# Fitting a Nanobody to a Sheet of Mixed Chemistry

A surface that mixes hydrophobic side chains with charges of both signs poses a difficult problem: a binder must cover the nonpolar groups without leaving buried polar ones unpaired. The site on this Streptomyces antibiotic biosynthesis monooxygenase was such a surface, formed by β-strands and an acidic, proline-rich loop.

Target sequence: MLAIRIHTERGESFERPALGFLSELVARIGADGDHFVIVERLTADPDEYIQVWHDEGEDYQLEHRAGSADRHFRTCLPAAAEVAAFMARWARGEKDWDSGAPWERLDFPPEPADAPALDPQGS

Starting nanobody: QLQLVESGGGLVQAGGSMRLSCAASGFSGNRPLGWHRQAPGKQRELVAKILQSRPSYDDSVKGRFTISRDNTKNTVYLQMNSLKVEDTAVYYCAAAPAPYSDNFDYWGQGTQVTVSS

A model of the two together, with the target as the first chain:
């Protein structure tokens, strides 16, 4: 049992699931109304999660956030099994879970200076 | 890489219409894209957002503004009709970090919309 929570586009929420169930969800997604799976740690910062988006017939878009907006990474992978393996390693907290994929850090300009009401990170 | 670039702003008379565009390079519909605005001295506010083809609007613009997306061009539009002086603001295109998040942390540079009486 993993100390994680899974959310899907269908509005499903699963706490402390088995890893095999995560793999089933990743293999399931791709149709209208069912494109994503998001995994967060139960005790974690809301800025720590891993997610996958899949449009049927396309590569999987796998992303993770490691504590802040400037630590947000993406890779595209062709197979559900490979995605599920990365997400399972992340869920177990393995230190080198992300090795073996060409992760790209998403690098955007910071939020415009005059936007105090729209800072969700709680600063 | 990943970019949000707004265009289409400018000066318009009250009662007029204007269409804003946001080129959302590297975004394929896997997170909410939206329009925010900030008038001088005011807090930035969400105007409209869209995930895939599902729009959502602030009450102040319902019936006047329409958000839409063209996935083949990776472009999001804001059609603004029946413009009021109170709509004067810098309009920002933004993206959320996750599909159901209302927190936007990827931003464009903004485009000025000025509505004259």
């Amino acid at each position: 049992m993993l100390a994680i929570r899974i959310h899907t586009e269908r509005g499903e929420s699963f706490e402390r699931p088995a890893l095999g169930f995560l793999s089933e969800l990743v293999a399931r997604i791709g149709a209208d109304g069912d494109h994503f799976v998001i995994v967060e740690r139960l005790t974690a910062d809301p800025d720590e999660y891993i997610q996958v988006w899949h449009d049927e017939g396309e590569d999987y878009q796998l992303e993770h956030r490691a504590g802040s907006a400037d630590r947000h990474f993406r890779t595209c992978l062709p197979a559900a099994a490979e995605v599920a393996a990365f997400m399972a390693r992340w869920a177990r907290g393995e230190k080198d879970w992300d090795s073996g994929a060409p992760w790209e850090r998403l690098d955007f300009p910071p939020e415009p200076a005059d936007a105090p009401a729209l800072d969700p990170q709680g600063s | 890489q990943l970019q949000l670039v707004e265009s289409g702003g400018g000066l318009v008379q009250a009662g007029g219409s204007m269409r804003l565009s946001c080129a959302a390079s590297g975004f394929s519909g896997n997170r909410p894209l939206g329009w925010h605005r900030q008038a001088p001295g005011k807090q930035r506010e969400l105007v409209a957002k869209i995930l895939q083809s599902r729009p959502s609007y602030d009450d102040s613009v319902k019936g006047r503004f329409t958000i839409s997306r063209d996935n083949t061009k990776n472009t999001v539009y804001l059609q603004m009709n029946s413009l009021k002086v109170e709509d004067t603001a810098v309009y920002y295109c933004a993206a959320a970090p996750a599909p159901y998040s209302d927190n936007f942390d990827y931003w464009g540079q903004g485009t000025q919309v000025t509505v004259s009486s």

Residues were numbered sequentially along each chain, not by an antibody scheme, and belong to the nanobody unless labelled as the target's. All structures and binding effects were computed rather than measured, and may be mistaken.

## 1. Arg31Glu

After Arg31Glu, the modelled interface was plausibly less stable. Arg31, in CDR1, had formed a salt bridge with target Glu63. The variant could not be placed reliably, perhaps because attraction had become repulsion, and the starting design was retained.

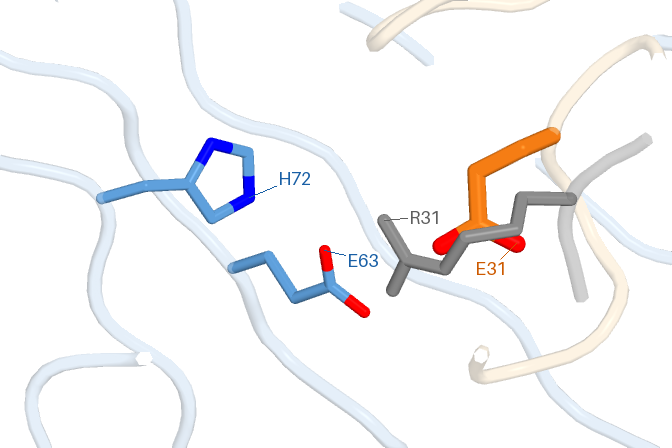
Arg31Glu, with the old side chain in gray, the new in orange, and target Glu63 and His72 in blue. Throughout, dashed lines are the polar contacts of just the one model drawn; the description keeps to bonds found in a majority of the models.

## 2. Pro97Ala

The Pro97Ala variant's predicted affinity decreased. Pro97, in CDR3, had rested against target Arg65 while its backbone hydrogen-bonded to target Tyr49. No dependable binding geometry emerged with alanine, suggesting that the rigid proline ring had helped shape the loop.

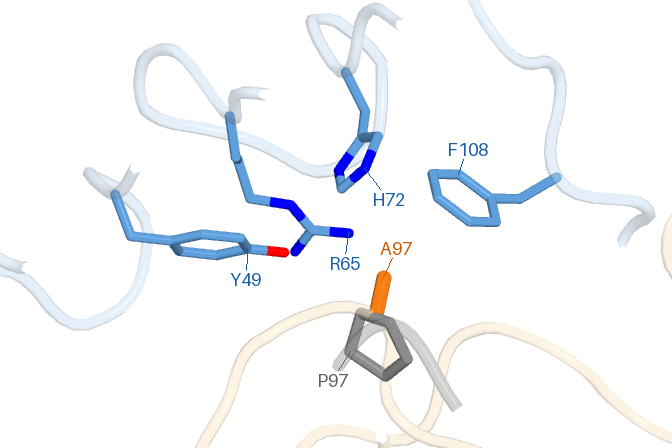
Pro97Ala beside target Tyr49, Arg65, His72 and Phe108.

## 3. Ala98Ser/Ser101Asp

Ala98Ser/Ser101Asp improved predicted affinity. In CDR3, Ala98 had only grazed target Tyr49, whereas serine packed against it; neither residue at 101 made a lasting contact. The nanobody shifted, and Ser28 gained hydrogen bonds to target Glu63 and Arg74. The mutations' contributions could not be separated, and both were carried forward.

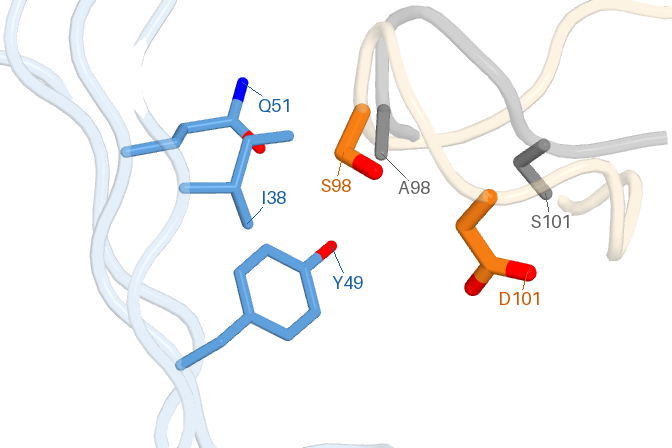
Ala98Ser/Ser101Asp with target Ile38, Tyr49 and Gln51.

## 4. Pro99Gln

Pro99Gln appeared to impair modelled binding. Glutamine kept this CDR3 position against target Phe36 and Trp53, but the nanobody moved and exchanged some hydrogen bonds. A flexible, polar amide may have suited those aromatic rings less well than proline did.

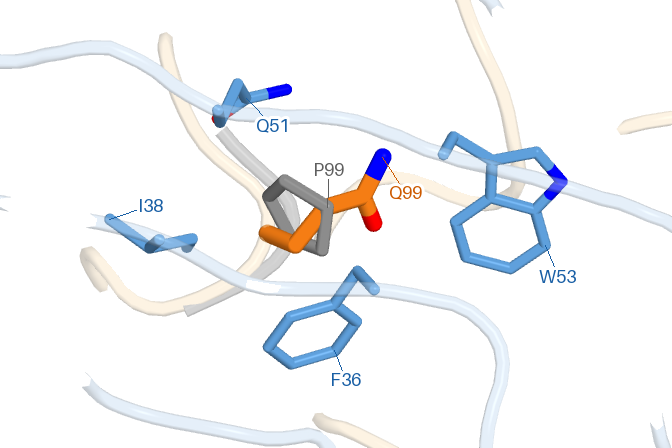
Pro99Gln beside target Phe36, Ile38, Gln51 and Trp53.

## 5. Asn30Asp/Tyr106Thr

After Asn30Asp/Tyr106Thr, the interface was predicted to be far less stable. Asn30 in CDR1 had lain against target Trp53, and Tyr106 in CDR3 against target Phe108. The variant gave no trustworthy complex. An added charge beside an aromatic ring, the loss of tyrosine's broad face, or both could have been responsible.

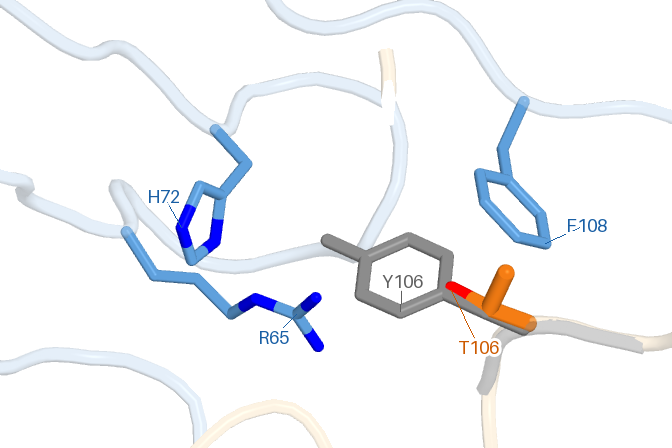
Tyr106Thr, laid onto the earlier design's pose, with target Arg65, His72 and Phe108.

## 6. Ser98Tyr

The Ser98Tyr variant's computed affinity decreased. Tyrosine kept serine's contact with target Tyr49, reached target Ile38 and hydrogen-bonded to target Glu40. However, the nanobody shifted, and Ser28 lost contacts with target Gln61 and Glu63. Accommodating the ring may have cost more than its contacts repaid.

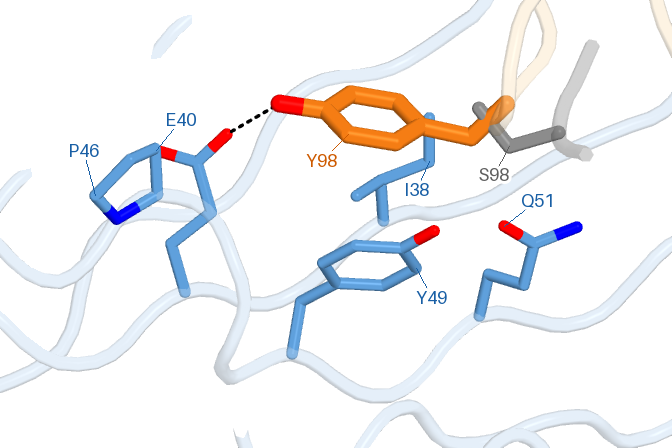
Ser98Tyr among target Ile38, Glu40, Tyr49 and Gln51.

## 7. Arg31Asn/Tyr106Phe

Arg31Asn/Tyr106Phe greatly weakened predicted affinity. Neutral asparagine could not reproduce the salt bridge to target Glu63, whereas phenylalanine retained a ring that might still meet target Phe108. The lost charge was thus the likelier cause, although no reliable structure was available to support this.

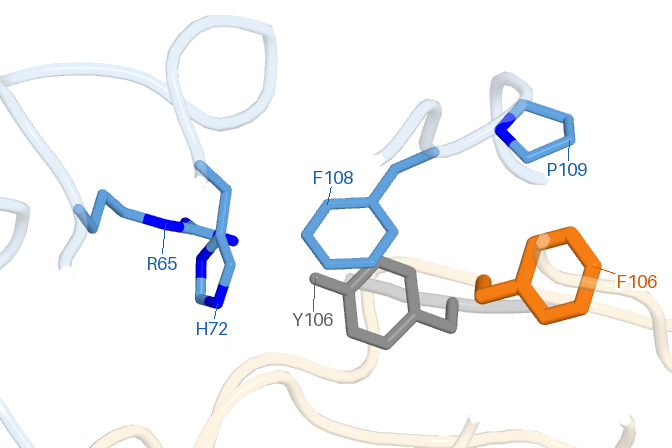
Tyr106Phe with target Arg65, His72, Phe108 and Pro109.

## 8. Arg31Lys

Arg31Lys appeared to impair computed binding. Lysine preserved the salt bridge to target Glu63, but neighbouring hydrogen bonds were redistributed from Ser28 to Asn30. Charge alone seemed insufficient, and arginine's reach and flat guanidinium group may also have mattered.

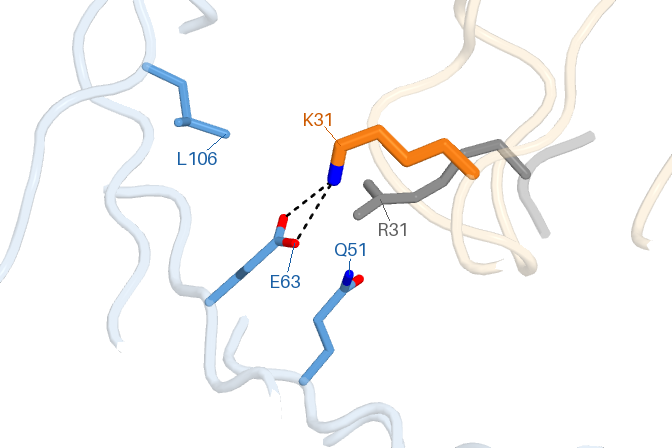
Arg31Lys beside target Gln51, Glu63 and Leu106.

## 9. Ser28Tyr/Tyr100Phe

After Ser28Tyr/Tyr100Phe, the modelled interface was plausibly less stable. In CDR3, Phe100 covered target His7 and Ile38 as tyrosine had. In CDR1, Tyr28 lay against target Gln61 and Arg74 but lacked serine's hydrogen bonds, and Gly26 lost its backbone bond to target Arg74. These losses pointed tentatively to position 28.

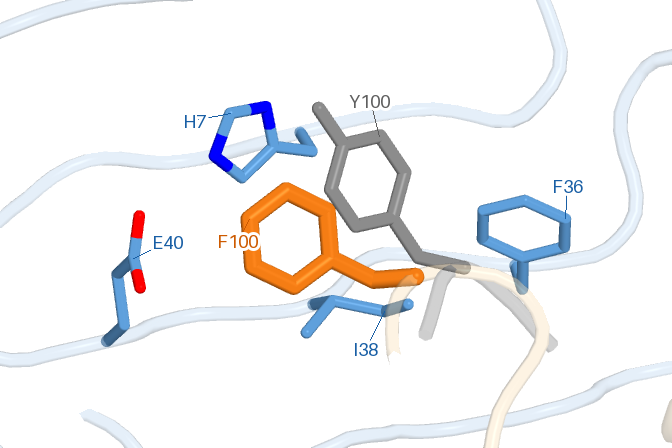
Tyr100Phe beside target His7, Phe36, Ile38 and Glu40.

## 10. Tyr100Leu/Tyr106Phe

The Tyr100Leu/Tyr106Phe variant's predicted affinity was roughly maintained. Leu100 kept the contacts with target His7 and Ile38 and added target Phe36, while Phe106 stayed against target Phe108. Both positions seemed to rely on nonpolar packing more than on hydroxyl groups, which further implicated Arg31Asn in variant 7. Variant 3 remained the best design so far.

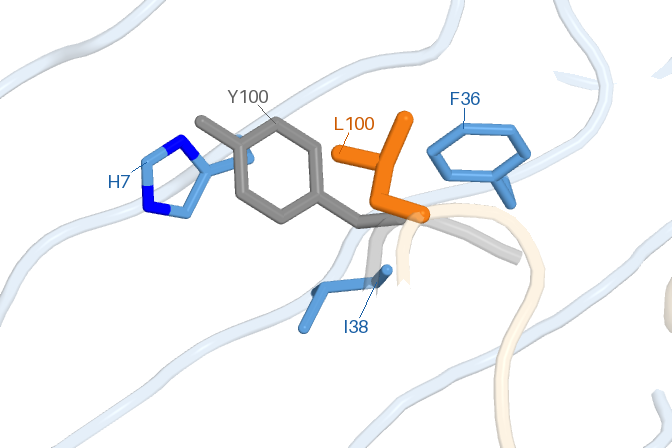
Tyr100Leu with target His7, Phe36 and Ile38.

## 11. Gly29Met

Gly29Met improved predicted affinity and was carried forward. Glycine had only brushed target Trp53, and methionine made no persistent contact, so the benefit was presumably indirect, perhaps through a less flexible CDR1. As the nanobody repositioned, Ser28 lost contacts, but Leu2 paired its backbone with that of target Asp107, Gln52 met target Trp53, and Arg54 formed a salt bridge with target Glu9.

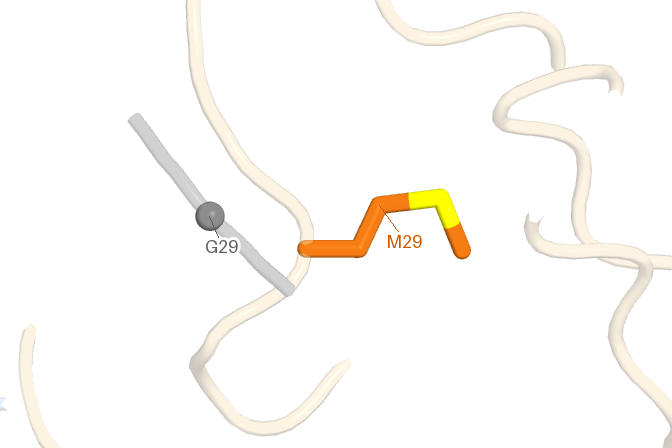
Gly29Met, with the old binder laid onto the new pose and no target residue near enough to draw.

## 12. Met29Gly/Gln52Leu

Met29Gly/Gln52Leu appeared to impair modelled binding severely. Gln52, in CDR2, had hydrogen-bonded to target His35 and touched target Trp53; leucine, lacking the amide, lay against target Glu9 instead. The recently gained Leu2 and Arg54 interactions disappeared. Because restoring glycine also undid a favorable mutation, leucine could not take all the blame.

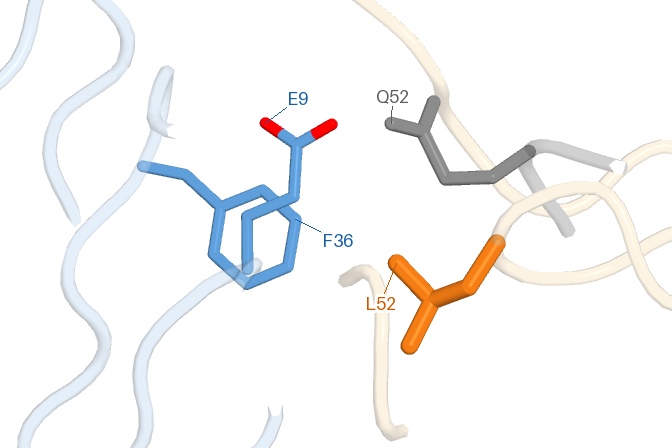
Gln52Leu, with the old binder laid onto the new pose, near target Glu9 and Phe36.

## 13. Ser98Ala/Tyr106Thr

After Ser98Ala/Tyr106Thr, the computed interface was far less stable. Alanine still touched target Tyr49 but lacked serine's hydrogen bond to target Gln51. Threonine met target Pro109, giving up tyrosine's hydrogen bond to target Arg65 and its packing against target Phe108. Tyr106Thr had now accompanied two large losses, though never as a lone mutation.

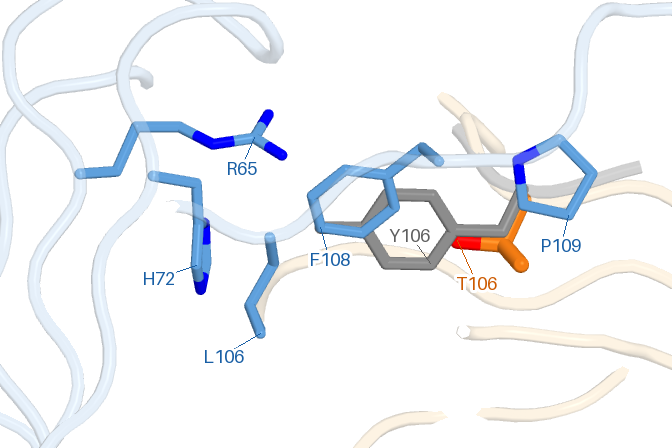
Tyr106Thr among target Arg65, Leu106, Phe108 and Pro109.

## 14. Asp101Ile

The Asp101Ile variant's predicted affinity decreased. Aspartate had only skimmed target Tyr49, and isoleucine found no consistent partner, so the contacts did not explain the result.

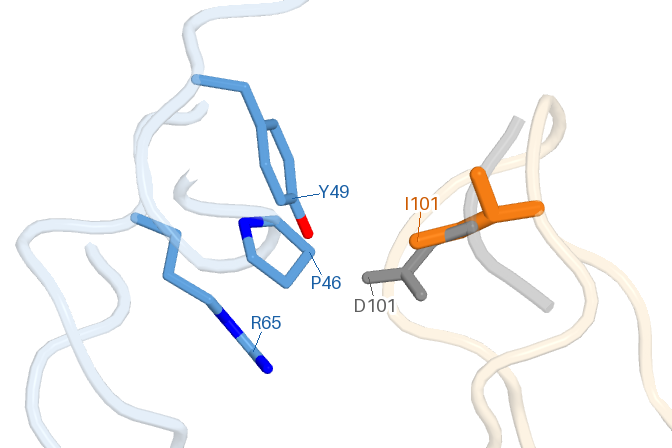
Asp101Ile near target Pro46, Tyr49 and Arg65.

## 15. Ser28Leu/Asn30Gly

Ser28Leu/Asn30Gly sharply weakened expected affinity. Both original residues had hydrogen-bonded to target Gln61, and Asn30 had also rested on target Trp53. Neither replacement engaged the target firmly, and the nanobody shifted, losing contacts at Leu2, Gln52 and Arg54. The short polar side chains had probably helped position CDR1.

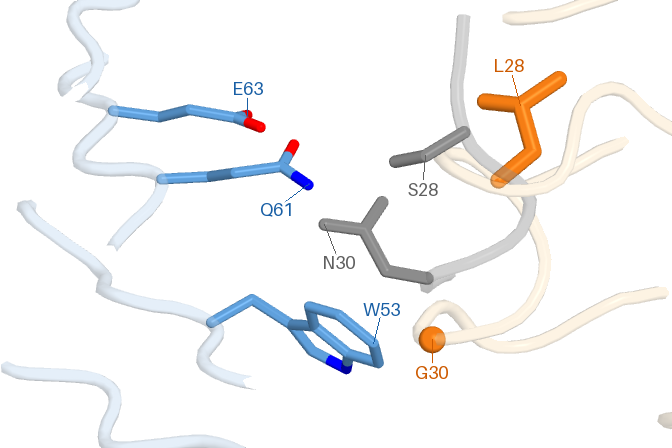
Ser28Leu/Asn30Gly with target Trp53, Gln61 and Glu63.

## 16. Leu33Ile/Pro99Tyr

Leu33Ile/Pro99Tyr appeared to improve modelled binding greatly, giving a new best design so far. Pro99 had touched target Phe36, Ile38 and Trp53. Tyrosine spread across target Phe36, Gln51, Val52 and Trp53 and hydrogen-bonded to target Glu63, while its backbone bonded to target Gln51.

A ring tipped with a hydroxyl plausibly suited this aromatic patch with its acidic edge. Position 33 in CDR1 made no sustained contact before or after, but an indirect contribution could not be excluded.

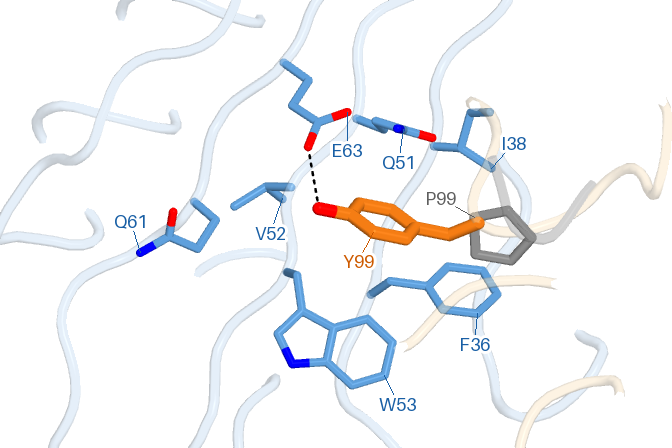
Pro99Tyr among target Phe36, Gln51, Val52, Trp53 and Glu63.

## 17. Asp105Leu

After Asp105Leu, the interface was predicted to be much less stable. Asp105, in CDR3, had formed a salt bridge with target Arg65 while lying near the like charge of target Asp47. Leucine made only glancing contact with target Ala69 and Pro109, and Gln1 lost its packing as the nanobody moved. The salt bridge had apparently outweighed the repulsion.

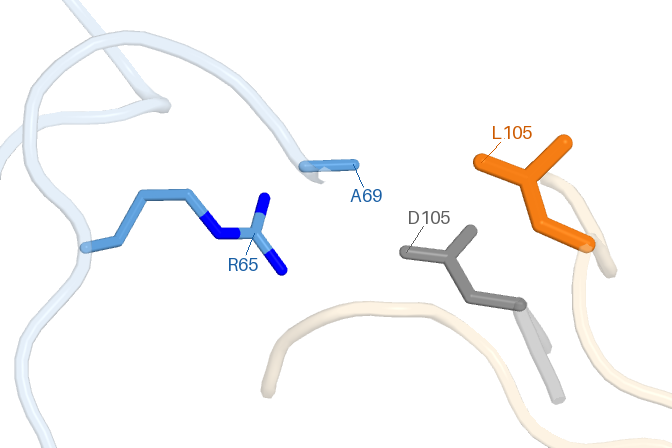
Asp105Leu beside target Arg65 and Ala69.

## 18. Arg31Trp

The Arg31Trp variant's computed affinity decreased. Tryptophan hydrogen-bonded to target Glu63 and reached target Leu106 and Phe108, but the salt bridge vanished, along with packing by Leu4, Phe27 and Pro97. The added nonpolar surface seemingly could not make up for these losses.

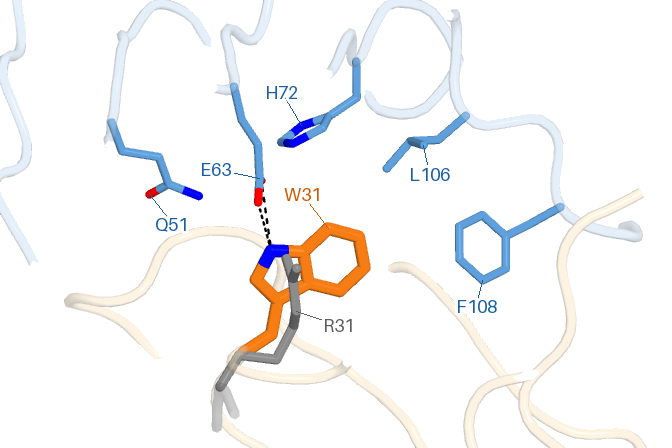
Arg31Trp among target Glu63, His72, Leu106 and Phe108.

## The resulting design

Variant 16 was the best overall, carrying Gly29Met/Leu33Ile/Ala98Ser/Pro99Tyr/Ser101Asp. Its interface was modelled with confidence, and its predicted binding was far better than that of the starting design.

Final sequence: QLQLVESGGGLVQAGGSMRLSCAASGFSMNRPIGWHRQAPGKQRELVAKILQSRPSYDDSVKGRFTISRDNTKNTVYLQMNSLKVEDTAVYYCAAAPSYYDDNFDYWGQGTQVTVSS

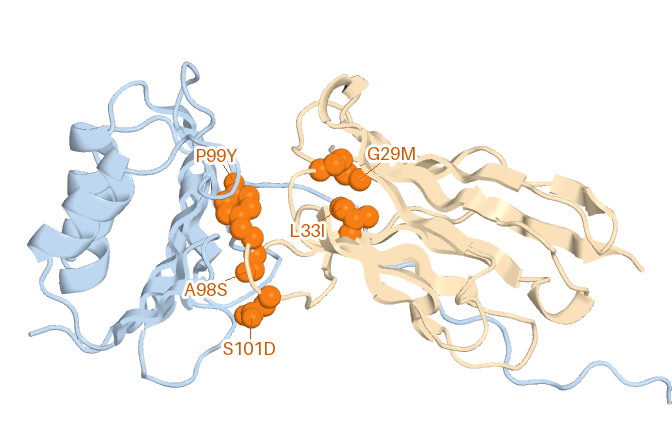
The final complex, with the target in pale blue, the nanobody in pale orange and side chains that differ from the start as orange spheres.

## What this target wants from a binder

The predictions favored a CDR3 that covered the target's aromatic residues while pairing with nearby polar groups. This meant proline at 97, a small serine at 98 against target Tyr49, and tyrosine at 99 spanning target Phe36, Trp53 and Glu63, although the last two each arrived with a second mutation. Position 100 appeared to need a sizeable hydrophobic side chain, and position 106 an aromatic ring against target Phe108. Framework residues, including Leu2, Arg44 and Trp107, met the target's acidic loop but were not varied.

Two charge pairs were also favored: Arg31 with target Glu63, and Asp105 with target Arg65. So were short polar residues at 28 and 30, along with Met29 and Asp101, which made little direct contact. The predictions argued against replacing Arg31, even with lysine, making 101 or 105 hydrophobic, placing glutamine at 99, or adding bulk at 98 and probably at 28.